# Side-chain changes in a minibinder against SlyA

A helical tryptophan, flanked by lysines, marks the site studied here on the transcriptional regulator SlyA from Planctomycetia. All structures and binding effects came from computation rather than measurement.

Target sequence: MLQYDFENSLGYWLTTTHQSYMRLFNERLAPHGITFRQAQLLGWLAIDGPMSQTELAARMLVEPPSLVGILDRAEQAKLIERRPCPNDRRVKQIHALPSAKKTWKQIAEVGREIRKQAMEGLTENEIRTLQRLLVKVRENVSPQTADTR

Starting sequence of the 94-residue binder: SKLSPWEIVDEMFYLLLELLAYYFDDDDDDDDDDEEDKAAARKLRKQLREYAKKLGLPPPAGADADEDGLSAAESRAISKGWLEFIRRARRRFQ

Structure prediction before any mutation:
Amino acid sequence: MLQYDFENSLGYWLTTTHQSYMRLFNERLAPHGITFRQAQLLGWLAIDGPMSQTELAARMLVEPPSLVGILDRAEQAKLIERRPCPNDRRVKQIHALPSAKKTWKQIAEVGREIRKQAMEGLTENEIRTLQRLLVKVRENVSPQTADTR
Amino acid sequence: SKLSPWEIVDEMFYLLLELLAYYFDDDDDDDDDDEEDKAAARKLRKQLREYAKKLGLPPPAGADADEDGLSAAESRAISKGWLEFIRRARRRFQ
Repeated sequence: MLQYDFENSLGYWLTTTHQSYMRLFNERLAPHGITFRQAQLLGWLAIDGPMSQTELAARMLVEPPSLVGILDRAEQAKLIERRPCPNDRRVKQIHALPSAKKTWKQIAEVGREIRKQAMEGLTENEIRTLQRLLVKVRENVSPQTADTR
Repeated sequence: SKLSPWEIVDEMFYLLLELLAYYFDDDDDDDDDDEEDKAAARKLRKQLREYAKKLGLPPPAGADADEDGLSAAESRAISKGWLEFIRRARRRFQ
């Protein structure tokens, strides 16, 4: 029987670390009635303003059909609403509502807490090195485009 | 204690996250904005400028003065400028 040592795989550590980070986010957001995906969509709307579902899906790196349920729940929770685009009334734009301010502040606080926990026991130099190495790895495995950074 | 340049950039990122809470869109943003919210946002923008000065770097375009009459769209554009500033500063100080 062949054995594969997953613990010598960079991909194993990237995947399991991401999954652990995501799980912790969802656990800490759950008492506030928020999922990590809702946190992502609010962040993009805060930074870039209102946008179409297709544009938001591209930012979140999900397929547009996958976003439908997330948006429906966010609208039901009064975090967002859909409005006709002023420049093309056939297109709906997704807007973050003022009632999402408190939710976003909770998300930002959870994000700060999780970063502090994730960095426990690491020196400043180790944190900087880790971030630099992850950026390099991501660049090596990403397609080249005019907008890729 | 005195923060390293790397710690300053890290603090600026969290200040920016806090600032973004004040720029969620609504239909009547100039009339419905709380004076307390405007004052809080102004304080956060000032803190970002002070940290940029400590790093010896100019603030992004439009962020070198504090303006209270900005639309949500204008405020988001300045915040994107701060995000780009932070990205460049992280690369410089790593």

The binder's first helix ran past that tryptophan, W104, while its third helix met target residues A46 to G49. Each trial mutated the working design, the best binder so far, and was compared with it.

## W6L+L20K

Versus the starting design, W6L+L20K was predicted to be a far weaker binder. Both positions lay in the first helix, where W6 had rested against target E124, I127 and R128, and L20 against target A46 and I47. The variant could not be placed reliably and was discarded. Shrinking one hydrophobic anchor and charging another could each have contributed.

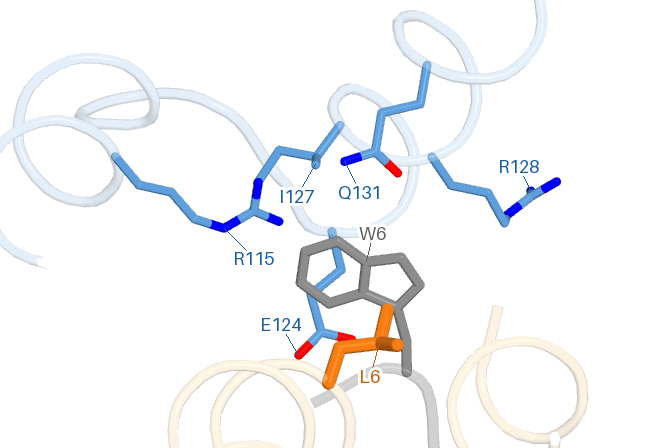
W6L near target E124, I127 and R128, with the old side chain gray, the new one orange and target residues blue. Throughout, dashed lines are the polar contacts of just the one model drawn; some don't hold up in repeat predictions, and the text doesn't count them.

## Y14R+Y22F

With Y14R+Y22F, the modelled complex was about as stable as before. Binder Y14 had lain against target R112 and R115, which arginine only grazed, and F22 lost the tyrosine's hydrogen bond to target K105. Binder L20 gained contact with target W104, perhaps in compensation. Neither mutation was kept.

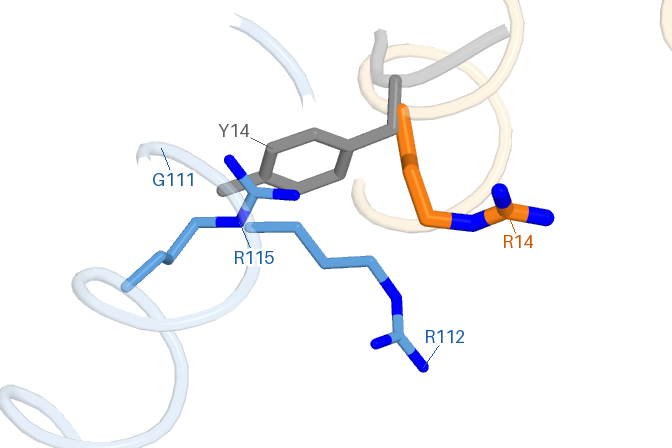
Y14R beside target G111, R112 and R115.

## F24I

For F24I, predicted binding improved. At the end of the first helix, isoleucine preserved the phenylalanine's contacts with target A46, A96, A100, K101 and W104 and also reached L42. The branched side chain may have fitted this largely nonpolar pocket better. Binder F93 and Q94 also gained backbone hydrogen bonds to target R128. F24I entered the working design.

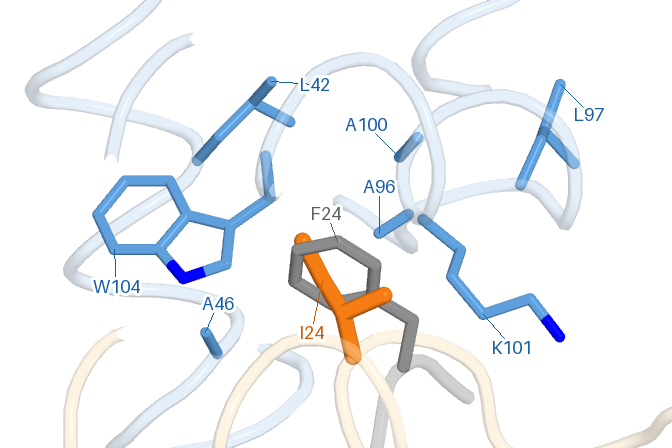
F24I among target L42, A46, A96, A100, K101 and W104.

## E7W+P58E

Against the working design, E7W+P58E was predicted to bind more strongly. Binder E7 had sat near the like-charged target E124, whereas tryptophan hydrogen-bonded to it and lay against I127. Loop position 58 stayed off the interface, making position 7 the likelier cause, although it was not tested alone. Both mutations were carried forward.

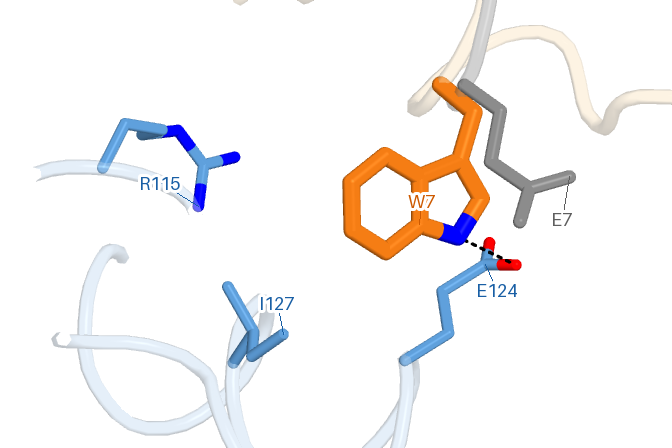
E7W beside target E124 and I127.

## A21Y+Q94E

Once the binder acquired A21Y+Q94E, the computed complex was far less stable. Binder A21 had nestled against target K105. Tyrosine met K101 and W104 instead, and the binder shifted, suggesting too little room for the ring. The terminal E94 lost the backbone hydrogen bond to target R128. Both mutations were dropped.

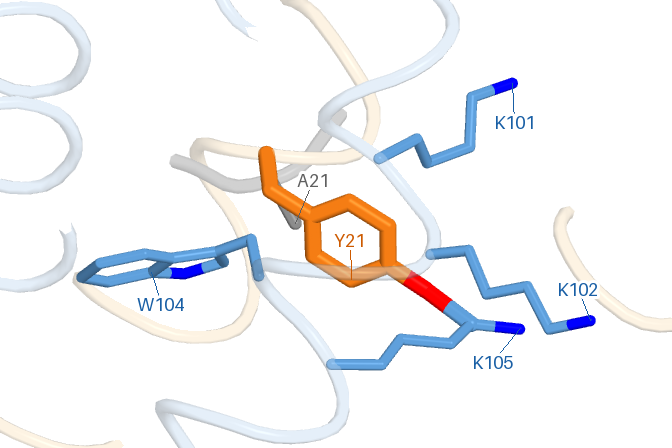
A21Y near target K101, W104 and K105.

## Y23N+A40E

Predicted binding improved with Y23N+A40E. Binder Y23 had made no lasting contact, but asparagine hydrogen-bonded to the backbone of target A46, a role suited to its short amide. E40, in the second helix, stayed clear of the target, while binder E18 gained a salt bridge to target R112. The new bonds plausibly explained the gain, and the pair joined the working design.

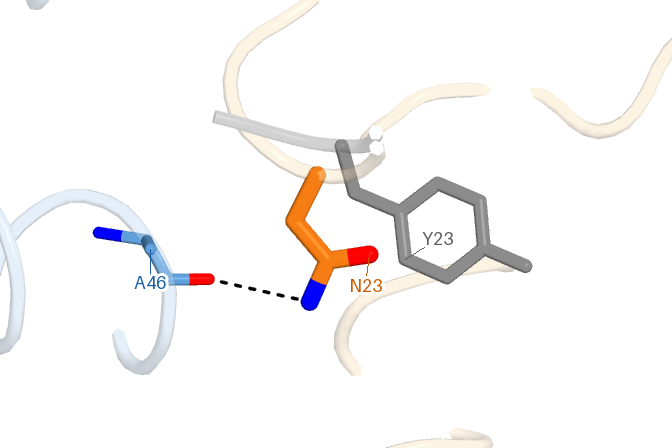
Y23N beside target A46.

## A21D+R76M

The A21D+R76M variant was expected to be a much weaker binder than the working design. Binder A21 had adjoined target W104 and K105, and R76 had stretched along target A46 to G49. No dependable binding arrangement emerged, and the variant was abandoned. Burying a carboxylate or removing a positive charge near target D48 could have been responsible.

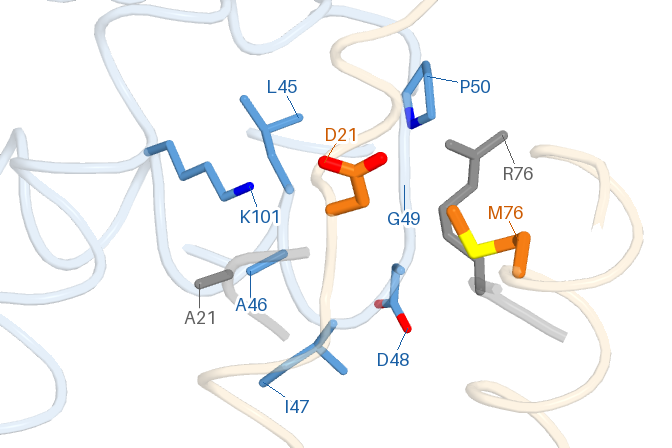
R76M and A21D with target A46 to G49 and K101.

## S4N+A21M

With S4N+A21M, the predicted complex was much less stable. N4 retained the serine's hydrogen bond to target E124. M21 moved toward target K101 and W104, and binder Y22 and D37 lost their bonds to target K105. The pair was rejected. Every larger residue at position 21 had fared badly, suggesting a tight space, though each came with another mutation.

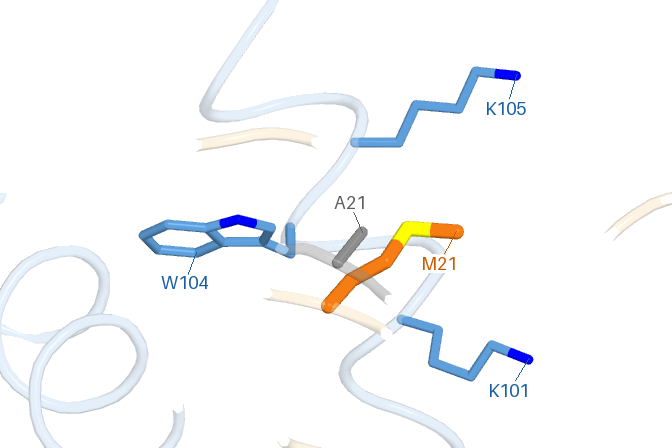
A21M near target K101, W104 and K105.

## W6A

For W6A, computed binding worsened. Alanine could not reach target E124, I127 or R128, and the binder's C-terminus also lost its hydrogen bonds to R128. This single mutation, which was not kept, showed that W6 mattered, probably by covering nonpolar surface and steadying the arginine.

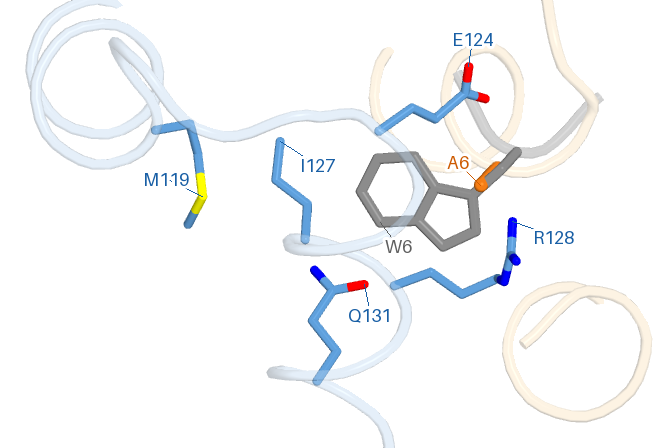
W6A facing target E124, I127 and R128.

## E84D

Versus the working design, E84D was predicted to be about an equally good binder. Neither acid made lasting contact with the target from this third-helix position, so the shortening presumably mattered little. E84 remained.

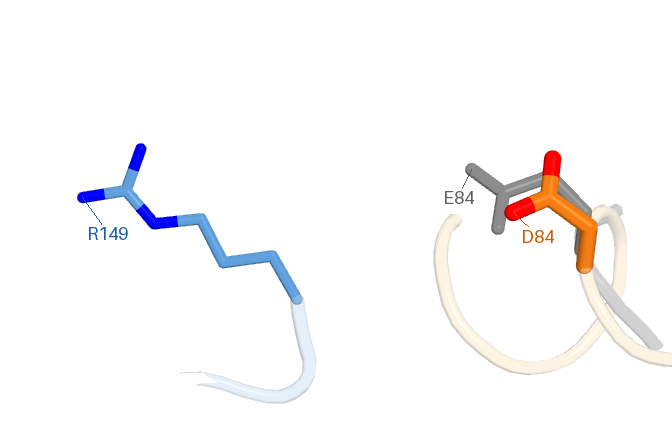
E84D shown with target R149.

## D26K+K80R

Given D26K+K80R, the modelled complex was roughly as stable as before. Binder loop residue D26 had only brushed target P98, and lysine made no persistent contact. R80 preserved the salt bridge to target D48 and added a hydrogen bond to the I47 backbone. Either base apparently served at position 80, and the working design stood.

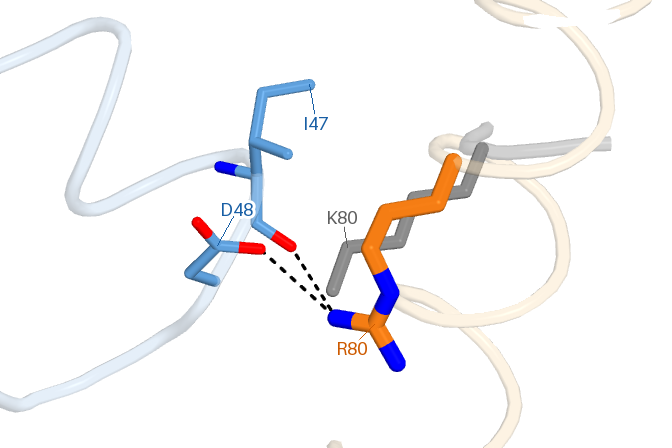
K80R beside target I47 and D48.

## L17K+L83Y

Predicted binding worsened with L17K+L83Y, which was set aside. Binder position 17 kept its backbone hydrogen bond to target W104, and position 83 still touched target I47, so the contacts did not explain the decline. More polar side chains may have suited these hydrophobic surroundings less well.

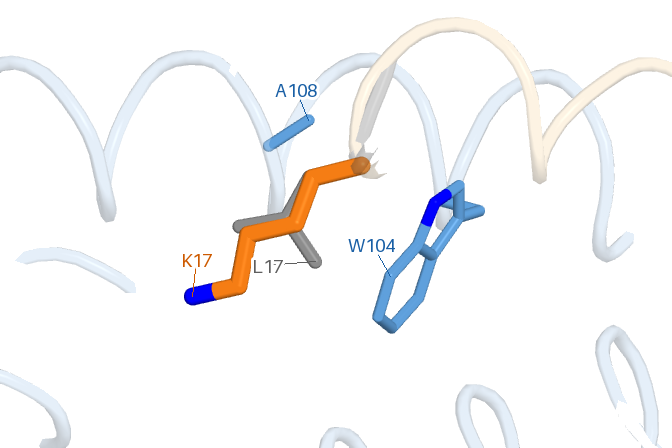
L17K near target W104 and A108.

## W7Q+K46A

The W7Q+K46A variant was expected to bind about as well as the working design, and was not adopted. Glutamine still touched target E124 but gave up the tryptophan's hydrogen bond and its contacts with M119 and I127. Binder position 46 lay off the interface. The earlier gain at position 7 may therefore have owed more to removing a negative charge than to adding a ring.

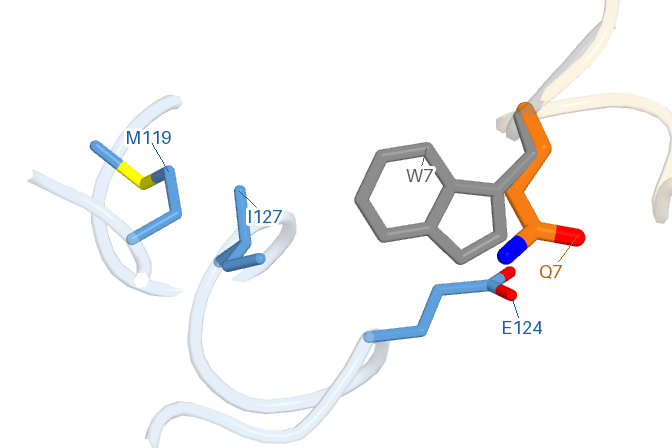
W7Q near target M119, E124 and I127.

## L20A+Q94W

With L20A+Q94W, the computed complex was less stable. Binder L20 had spanned target I47 and W104, which alanine scarcely reached, while W94 kept the backbone hydrogen bond to target R128. Lost hydrophobic contact at position 20 seemed the likelier cause. Neither mutation was retained.

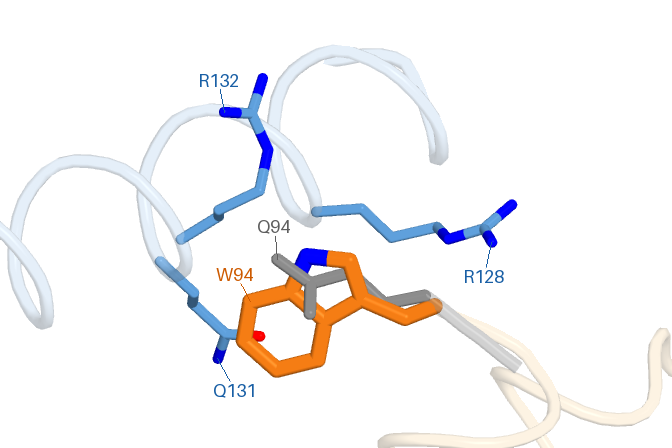
Q94W beside target R128, Q131 and R132.

## W7E+E18V

For W7E+E18V, predicted binding worsened. Glutamate surrendered the tryptophan's contacts and returned a negative charge to the vicinity of target E124. Valine could not maintain the salt bridge from binder E18 to target R112. Both changes plausibly worsened the charge match, and both were discarded.

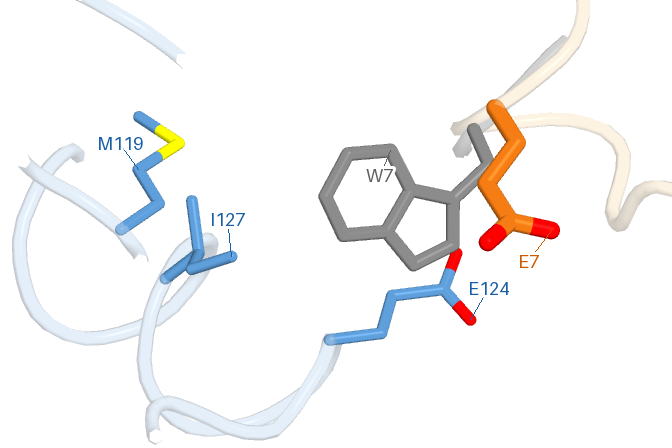
W7E near target M119, E124 and I127.

## L20I+Y22M

Versus the working design, L20I+Y22M was predicted to be a far weaker binder and was rejected. I20 touched target A46 and I47 but lost W104, and M22 gave up the tyrosine's hold on target K101 and K105. Binder N23 and D37 also lost their bonds to target A46 and K105, respectively. Modest changes in shape apparently unsettled the whole patch, though neither mutation was isolated.

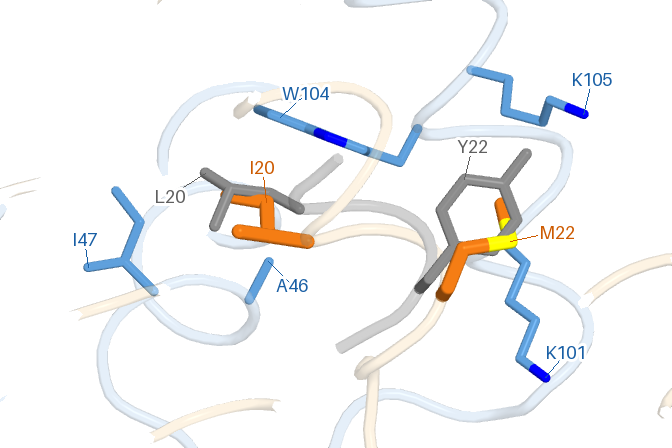
L20I and Y22M with target A46, I47, K101, W104 and K105.

## The final design

The best design combined E7W, Y23N, I24 from the F24I mutation, A40E and P58E. It was predicted to bind far better than the start, with a confidently modelled interface.

Final sequence: SKLSPWWIVDEMFYLLLELLAYNIDDDDDDDDDDEEDKAEARKLRKQLREYAKKLGLEPPAGADADEDGLSAAESRAISKGWLEFIRRARRRFQ

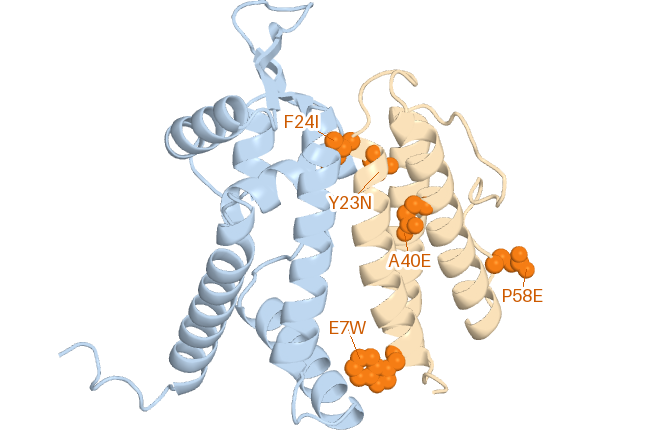
The final complex, with the target pale blue, the binder pale orange and side chains differing from the start as orange spheres.

## What the target wants from a binder

The predictions favored a first helix anchored at both ends. At one end, binder W6 covered target I127 and R128, beside an uncharged residue, tryptophan or glutamine, at position 7. At the other, isoleucine outperformed phenylalanine at position 24, in the pocket lined by target A46, A96, A100 and W104. Only the preferences at positions 6 and 24 were isolated by single mutations. Paired mutations pointed to leucine at 20, alanine at 21, an aromatic ring at 22 and asparagine at 23, with leucines retained at 17 and 83.

Around this core, the favored design matched the target's charges. Binder D10, E11 and E18 faced target R112 and R115, binder D25 and D37 faced the lysines flanking W104, and a base at position 80 met target D48, with binder R76 alongside. The predictions argued against shrinking W6, replacing L20, enlarging A21 or placing an acid at position 7 beside target E124.